# Side-chain swaps in a minibinder for gamma-butyrobetaine dioxygenase

The surface this binder covers is made of beta strands, neighbouring loops and a tryptophan from a helix, with hydrophobic side chains lying between polar and charged ones. It belongs to gamma-butyrobetaine dioxygenase from Maioricimonas rarisocia, shown here as what may be a single domain. Every structure and binding outcome below is computed, not measured.

Target sequence: MASIPSNIRALSEEHVLELTWPDGRVQRIPFVYLRGECPCAECVHEVTGEKLIDVDSIPRDVHPTKLGLSGNYALRIVWSDGHFAGLYTWDRLSGLKESGPDAAR

Starting binder, a helical protein of 93 residues: QRYFDEFISILERMSKLSLPKAYDFTTERFEKLGMSDEDIIRAQLLIMKLKNGEEITEIDKEALRESDFIKYFREKSKAKVEAFLAELKKIAQ

Modelled complex:
């Protein structure tokens, strides 16, 4: 189980979500990539794991409009494209290592 | 700078609540104070660690200091800040 972050920043000018982990590791996840990795049932098939979202349809300027914590295990993100079902567990966030346009395709 | 230690003490009291109650109350009250989502989340992350009995590190403290919550208190009268803090301390029930 991943640790609770020490900090979370939505860096609008850099278009990344920045997490600081308890050991000092800083992780930056591009907004477009993060949006495409939304784990909710609208974006990922519950049984097959198939992405239901067309990653090419994600606006290039997508960004969080609201951030909140859910329980002790997840970050909720409300996206500028109107999507709000995404709950990103700390485990899922910590595992998003490769960030870039290729992941968003 | 006196409000930083007092704020930490209040977060410790908030950690006595159930996590959903602590989140709901801090979100409601801190938004009324004018705090941003990120500032609220920084406080709530610390509440979560305190509730788990985790040690608060200098990295955690540095993150909390990035918040502008000190300016939110500084712009209010002393009486209003003290009333707000007293209200938060009572939430332990």
């Amino acid at each position: 189980m991943a640790s609770i972050p020490s900090n979370i920043r939505a860096l609008s000018e850099e278009h990344v979500l920045e997490l600081t982990w308890p050991d000092g590791r800083v992780q930056r996840i591009p907004f477009v990539y993060l949006r495409g990795e939304c784990p909710c049932a609208e974006c990922v098939h519950e049984v097959t794991g198939e992405k239901l979202i067309d990653v090419d349809s994600i606006p290039r300027d997508v960004h969080p409009t609201k951030l909140g914590l859910s329980g002790n295990y997840a970050l909720r993100i409300v996206w500028s494209d109107g999507h709000f079902a995404g709950l990103y567990t700390w485990d899922r966030l910590s595992g998003l290592k490769e960030s870039g346009p290729d992941a968003a395709r | 700078q006196r409000y930083f230690d007092e704020f930490i003490s209040i977060l410790e009291r908030m950690s006595k609540l159930s996590l959903p109650k602590a989140y709901d109350f801090t979100t409601e009250r801190f938004e009324k104070l004018g705090m941003s989502d990120e500032d609220i989340i920084r406080a709530q992350l610390l509440i979560m660690k305190l509730k788990n009995g985790e040690e608060i590190t200098e990295i955690d403290k540095e993150a909390l200091r990035e918040s502008d919550f000190i300016k939110y208190f500084r712009e209010k009268s002393k009486a209003k800040v003290e009333a707000f803090l007293a209200e938060l301390k009572k939430i332990a029930q």

Each candidate is made from the best design so far and compared with it. Target residues are always marked as such, and all others are the binder's. Because swaps come in groups, explanations are inferences.

## I41L, L45S, N52I and A63S

What follows from these swaps? On helix 3, I41 rests against target L67, G68 and L69, L45 against target I4, P5, I8, L69 and W90, and N52 grazes target I4. A63, on helix 4, meets target N7.

Result: Predicted binding is far weaker, and the binder has no reliable placement. A small, polar serine probably cannot cover the hydrophobic patch that L45 occupies.

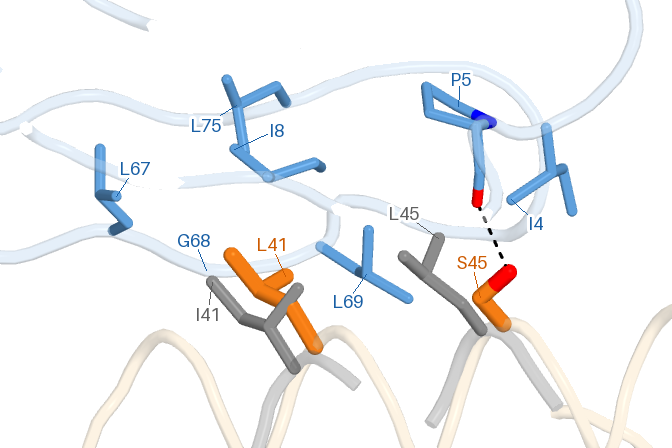
L45S and I41L near target I4, P5, I8 and L67 to L69, with old side chains gray, new ones orange and target residues blue. Here and below, any dashes link polar atoms that lie close in one sampled model; the text goes by what most predictions agree on, which may be fewer bonds.

## Y23L, R29E, M48A and E54M

How does this set compare? Y23, on helix 2, touches target L69 and G71 and hydrogen-bonds to that glycine's backbone. M48, on helix 3, meets target I4 and N72. Loop residue E54 brushes target I4, and R29 has no steady partner.

Result: The modelled interaction is about the same, and the swaps are not kept. L23 retains only target G71 and A48 only target N72. M54 now meets target I4 and Q44 meets target L69, perhaps making up the losses.

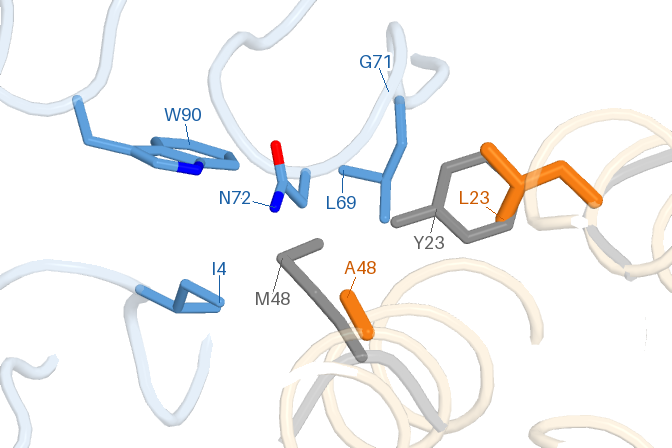
M48A and Y23L beside target I4, L69, G71 and N72.

## E31A, K49R, N52P and E66P

What happens when these polar residues change? E31, on helix 2, forms a salt bridge with target K66. K49, on helix 3, lies against target I4 and hydrogen-bonds to target S6. N52 skims target I4, and E66, on helix 4, hydrogen-bonds to target N7.

Result: The calculation disfavors this candidate. A31, P52 and P66 make no steady contacts, while R49 bonds to the backbone of target S6 but leaves target I4. Y23 also loses its hydrogen bond. The missing salt bridge may matter, as may placing two prolines in helices.

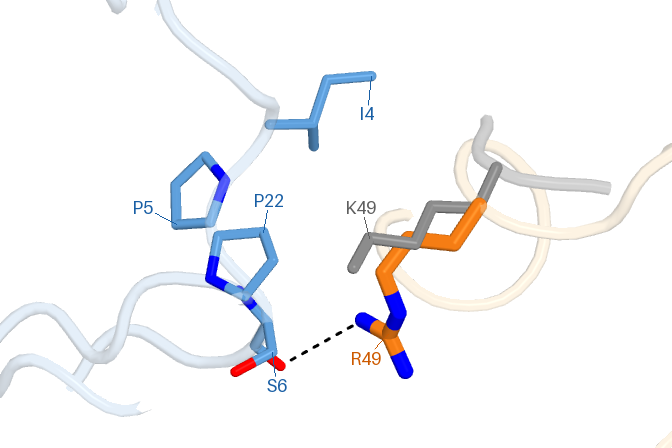
K49R near target I4, P5, S6 and P22.

## Y23M, R29T, R42N and M48I

Where do these swaps lead? R42, on helix 3, hydrogen-bonds to target N7 and sits near the likewise positive target R9. Y23 contacts target L69 and G71, M48 contacts target I4 and N72, and R29 is free.

Result: Predicted binding is essentially unchanged, so the starting design stays. N42 keeps the bond to target N7 and adds one to the backbone of target I8, and I48 keeps both partners. M23 loses steady contact and K49 its bond to target S6. Gains and losses may cancel.

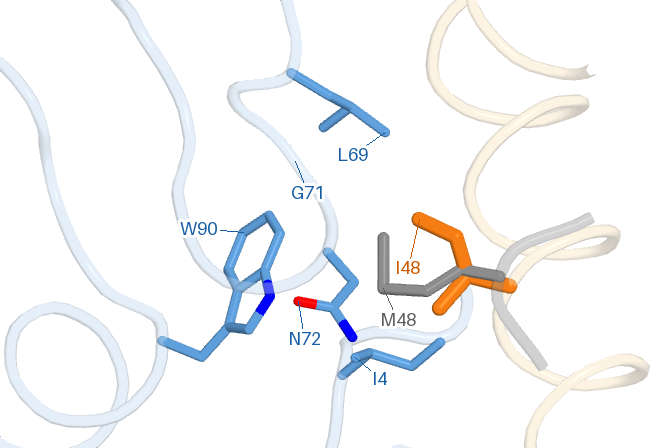
M48I with target I4, L69, G71, N72 and W90.

## E31Q, E38D and K49I

How does the binder respond here? E38, on helix 3, lies against target R9 and hydrogen-bonds to the backbone of target A10. E31 pairs with target K66, and K49 bonds to target S6.

Result: The modelled interaction gets much weaker, with no dependable docking. Glutamine lacks the charge for a salt bridge, aspartate has less reach, and isoleucine's side chain cannot hydrogen-bond. Any of these could contribute.

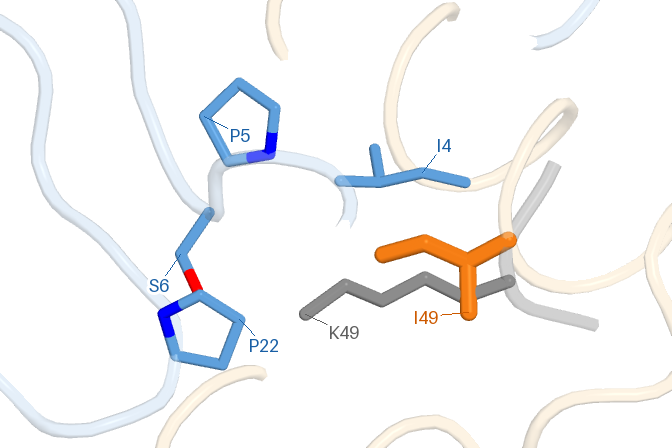
K49I near target I4, P5, S6 and P22.

## I41A, L45V, M48L and I59E

What comes of these changes? I41 and L45 share target L69, and M48 adjoins target I4 and N72. I59, on helix 4, lightly touches target S6 and the target's T20 to G24 stretch.

Result: This candidate is strongly disfavored by the calculation, and its position is uncertain. Alanine and valine are hydrophobic but smaller than the residues they replace, so they probably leave gaps at the centre of the interface.

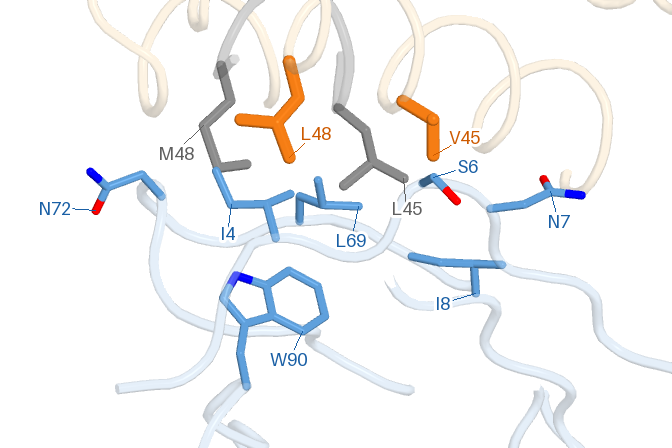
L45V and M48L near target I4, I8, L69, N72 and W90.

## E38M, Q44W, K49L and I59N

What does this group do? E38 and K49 hydrogen-bond to target A10 and S6 respectively. Q44, on helix 3, just reaches target L69, and I59 skims the loop around target P22.

Result: Predicted binding falls sharply, and no trustworthy complex emerges. Methionine and leucine cannot reproduce those hydrogen bonds, and a bulky tryptophan may crowd the interface.

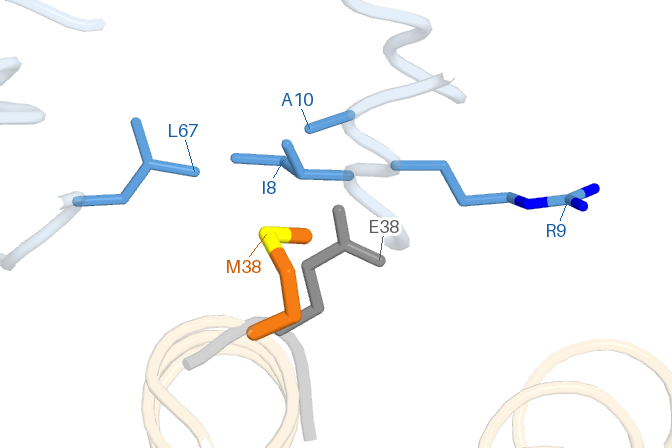
E38M beside target I8, R9, A10 and L67.

## Y23V, I41T and L45D

How do these replacements fare? Y23, I41 and L45 all touch target L69, and L45 also reaches target I4, P5, I8 and W90.

Result: The modelled interaction is far weaker, without a settled binding position. Burying aspartate's charge among hydrophobic residues is probably costly, and threonine adds a polar group to the same patch.

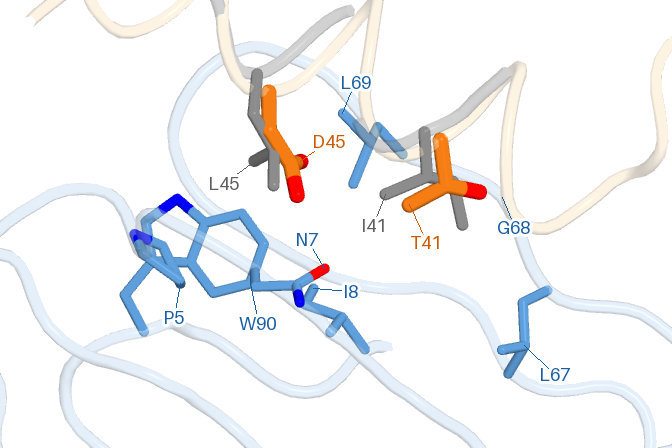
L45D and I41T, overlaid on the earlier design's pose, near target P5, I8, L67, L69 and W90.

## R42A, M48Q and E54V

What is the effect of this trio? R42 bonds to target N7 near target R9, M48 meets target I4 and N72, and E54 grazes target I4.

Result: The calculation shows no clear preference, and the swaps are set aside. A42 only brushes target N7, Q48 keeps both partners, and V54 makes no steady contact. D39 gains a salt bridge to target R9, possibly helped by the departure of a nearby positive charge. The R42 hydrogen bond seems dispensable.

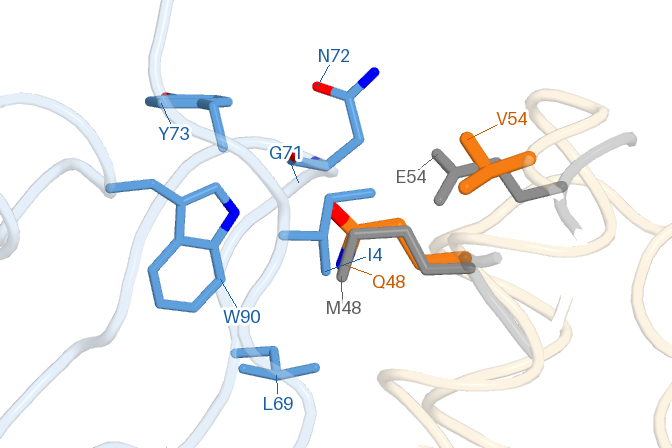
M48Q and E54V near target I4, L69, N72 and W90.

## E31L, E38Q and I41R

How does this combination perform? E31 pairs with target K66, E38 contacts target R9 and A10, and I41 covers target L67 to L69.

Result: Predicted binding is much weaker, and the model cannot place the binder with confidence. Two negative charges vanish opposite positive target residues, while a long, charged arginine enters a hydrophobic site. Both changes plausibly hurt.

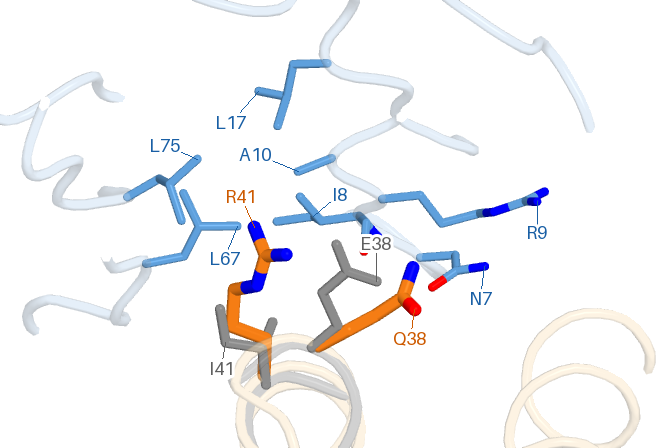
I41R and E38Q, overlaid on the earlier design's pose, near target I8, R9, A10 and L67.

## L19N, E31L, K49R and D60S

What happens with these four? L19, on helix 2, rests against target G71 and N72. E31 pairs with target K66, while K49 and D60, the latter on helix 4, both hydrogen-bond to target S6.

Result: The calculation heavily disfavors the candidate and finds no convincing arrangement. The salt bridge is removed and both partners of target S6 change, so several anchors may fail together.

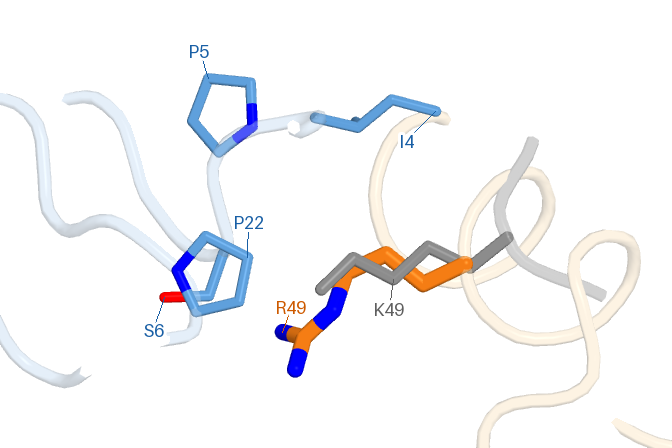
K49R with target I4, P5, S6 and P22.

## Y23M, D39S, N52Q and K89R

Where does this set lead? Y23 touches target L69 and bonds to the backbone of target G71, and N52 grazes target I4. Neither D39, on helix 3, nor K89, on helix 6, has a steady target contact.

Result: Predicted binding is stronger, and this becomes the best design so far, with all four swaps carried forward. Q52 brushes target I4 and N72, while M23, S39 and R89 make no steady contact. The contacts do not explain the gain, though they suggest the tyrosine is unnecessary.

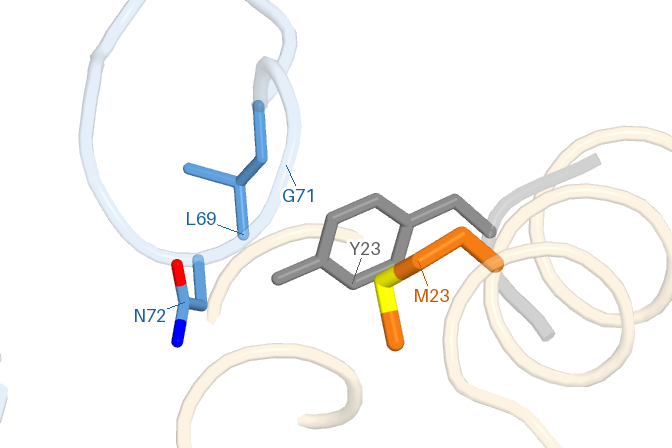
Y23M beside target L69, G71 and N72.

## E31M, D37R, Q44S and E66D

How does the updated binder take these swaps? E31 and D37, the latter on helix 3, both form salt bridges with target K66, and D37 also hydrogen-bonds to the backbone of target L67. Q44 and E66 lightly touch target L69 and N7 respectively.

Result: The modelled interaction weakens greatly, leaving the binder's position unresolved. Target K66 loses both acidic partners and would face an arginine, which probably repels it.

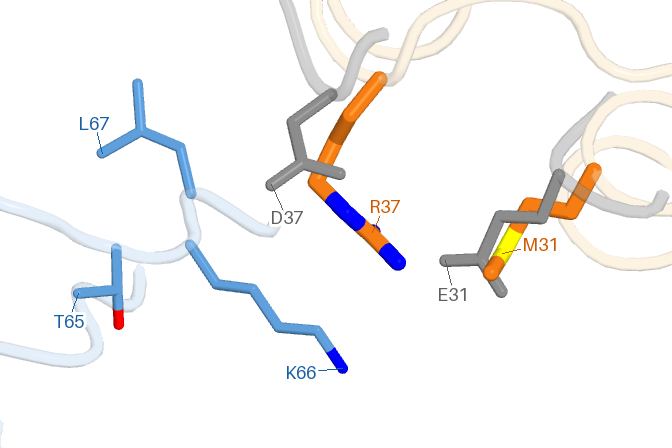
D37R and E31M near target T65, K66 and L67.

## D37G, E38D, K49R and Q52D

What do these changes bring? D37 holds target K66 and L67, and E38 holds target R9 and A10. K49 now bonds to both target S6 and the backbone of target I4, while Q52 skims target I4 and N72.

Result: Predicted binding is far weaker. G37 makes no steady contact, D38 only grazes target I8, and R49 lies against target I4 and P22 without lysine's hydrogen bonds. D52 remains peripheral. Keeping the charge at 38 and 49 does not preserve their bonds, so side-chain length and shape likely matter.

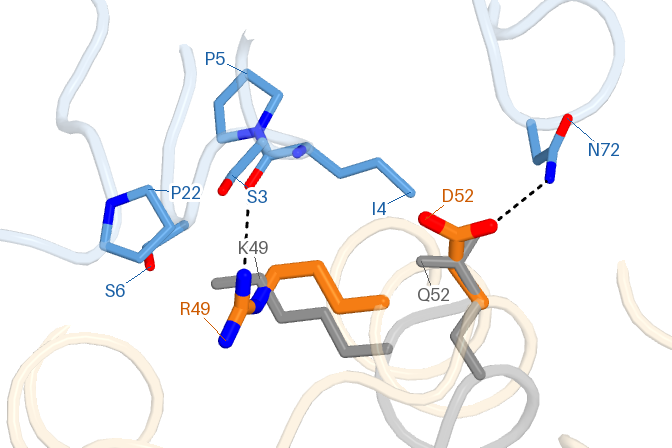
K49R and Q52D near target I4, S6, P22 and N72.

## D37E, I41R, I59V and E66D

How does this candidate compare? D37 engages target K66 and the backbone of target L67, and I41 covers target L67 to L69. I59 grazes the loop around target P22, and E66 grazes target N7.

Result: It is strongly disfavored by the calculation, with no reliable docking. Arginine at 41 is again a likely misfit, and the longer glutamate may not match the geometry of D37.

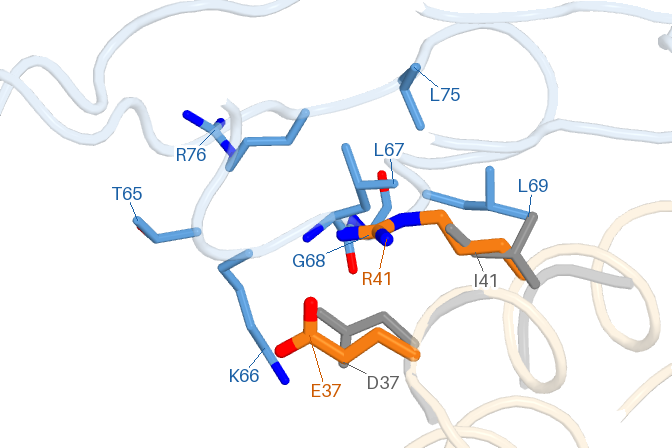
I41R and D37E, overlaid on the earlier design's pose, near target K66 to L69.

## I41L, Q52I, E54N and I59T

What follows from this set? I41 lies across target L67, G68 and L69. Q52 brushes target I4 and N72, I59 brushes target S6 and the P22 loop, and E54 has no steady partner.

Result: The modelled interaction gets much weaker. L41 trades target G68 for target I8, and D37 loses its backbone bond to target L67. I52 sits more firmly against its partners and T59 bonds to the backbone of target P22, yet these gains do not compensate. Leucine's different branching may unsettle the neighbouring D37.

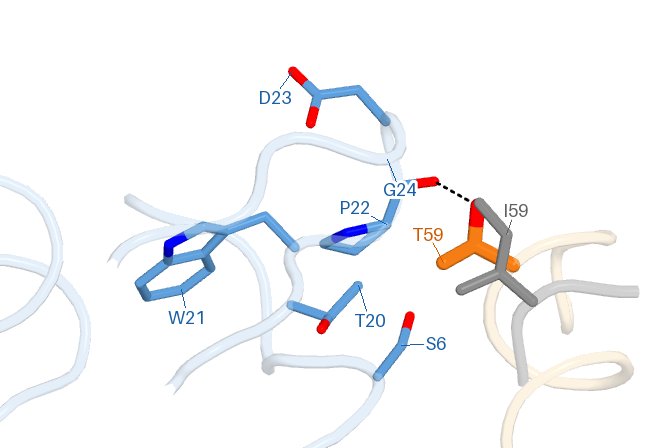
I59T near target S6 and T20 to G24.

## R42E, L45D and D60L

What is the outcome here? R42 bonds to target N7 near target R9, L45 sits against target I4, P5, L69 and W90, and D60 bonds to target S6.

Result: Predicted binding drops steeply, and no credible placement is found. Glutamate might suit target R9, but any benefit is probably outweighed by a charge in the hydrophobic patch and the loss of D60's hydrogen bond.

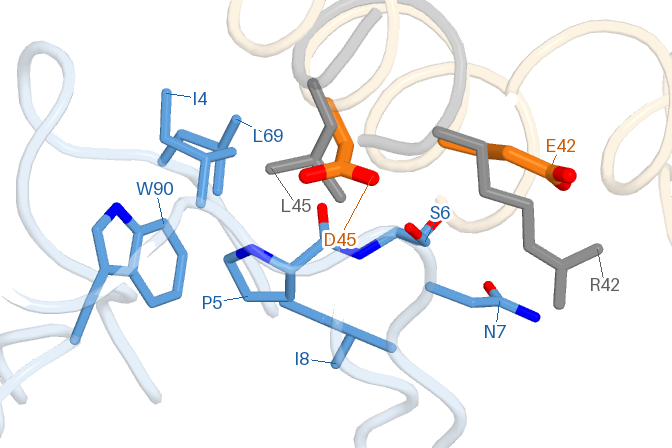
L45D and R42E, overlaid on the earlier design's pose, near target I4, P5, N7, L69 and W90.

## L19Y, I41V, L45I and D60N

How do these chemically related replacements fare? L19 meets target G71 and N72, I41 covers target L67 to L69, L45 touches target I4, P5, L69 and W90, and D60 bonds to target S6.

Result: The calculation disfavors them by a wide margin. Y19 gains a bond to the backbone of target G71, but V41 loses target L67, and I45 touches only target I4 and I8. Neither N60 nor K49 bonds to target S6. The central patch appears to need a particular shape as well as hydrophobicity.

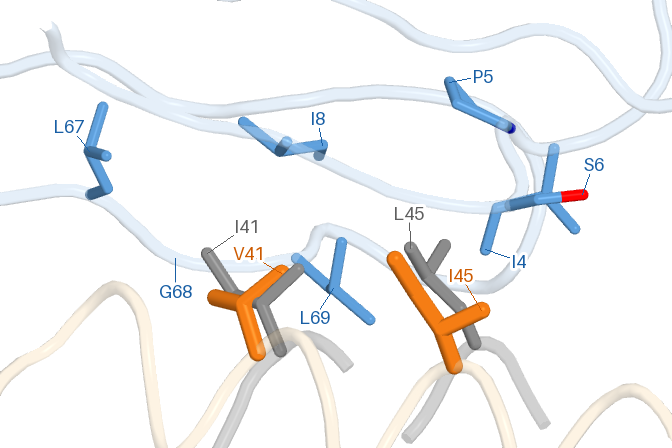
L45I and I41V near target I4, P5, I8 and L67 to L69.

## R42A, M48I and E55T

What does this combination do? R42 bonds to target N7 close to target R9, M48 touches target I4, L69 and N72, and loop residue E55 has no steady contact.

Result: The modelled interaction gets stronger, and all three swaps are kept. A42 only grazes target N7, I48 retains target I4 and N72, T55 stays free, and L45 loses contact with target I4. Relief of repulsion from target R9 may help. However, R42A and M48I each appeared in a candidate that made no difference, so the cause is uncertain.

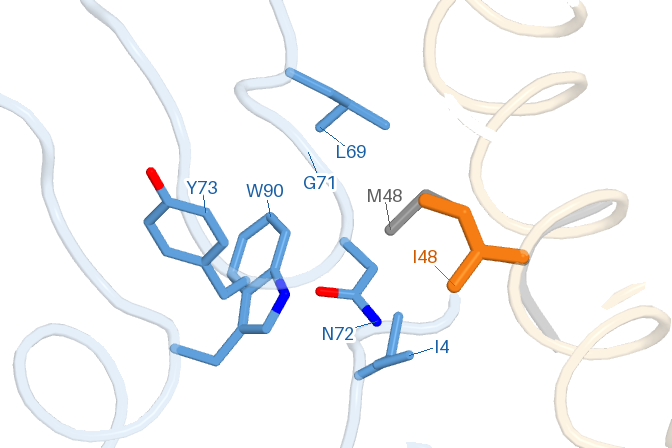
M48I with target I4, L69, G71, N72 and W90.

## The resulting design

The best design overall carries Y23M, D39S, R42A, M48I, N52Q, E55T and K89R. Its predicted binding is far stronger than the starting binder's, and its interface is modelled with confidence.

Final binder: QRYFDEFISILERMSKLSLPKAMDFTTERFEKLGMSDESIIAAQLLIIKLKQGETITEIDKEALRESDFIKYFREKSKAKVEAFLAELRKIAQ

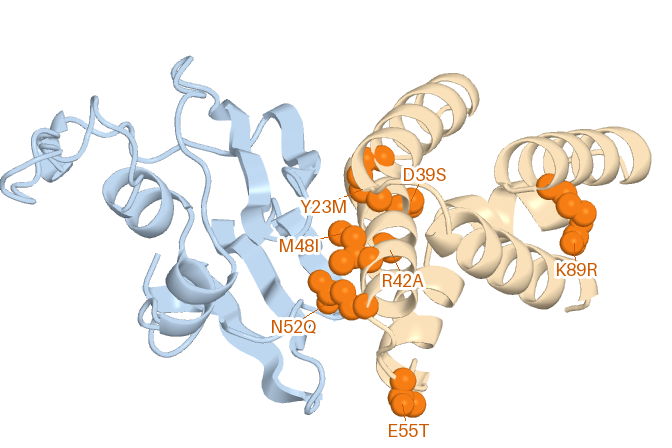
The final complex, with the target pale blue, the binder pale orange and side chains that differ from the start as orange spheres.

## What this target wants from a binder

The predictions favor a closely fitted hydrophobic centre on helix 3, with isoleucine at 41 over target L67 to L69 and leucine at 45 against target P5, L69 and W90. Every candidate that alters either is strongly disfavored, even with similar side chains, though other swaps always come along.

Around that centre, the calculations favor acidic E31 and D37 facing target K66, E38 reaching target R9 and the backbone of target A10, and K49 and D60 hydrogen-bonding to target S6. L19 and A63 add nonpolar contacts at the edges. Positions 23, 42 and 48 are more tolerant, and the best design has methionine, alanine and isoleucine there.

The predictions argue against charged, polar or smaller residues at 41 and 45, against removing the acids near target K66, and against assuming that a swap of like charge preserves a hydrogen bond. Extra contacts at the rim do not appear to make up for disturbing these anchors.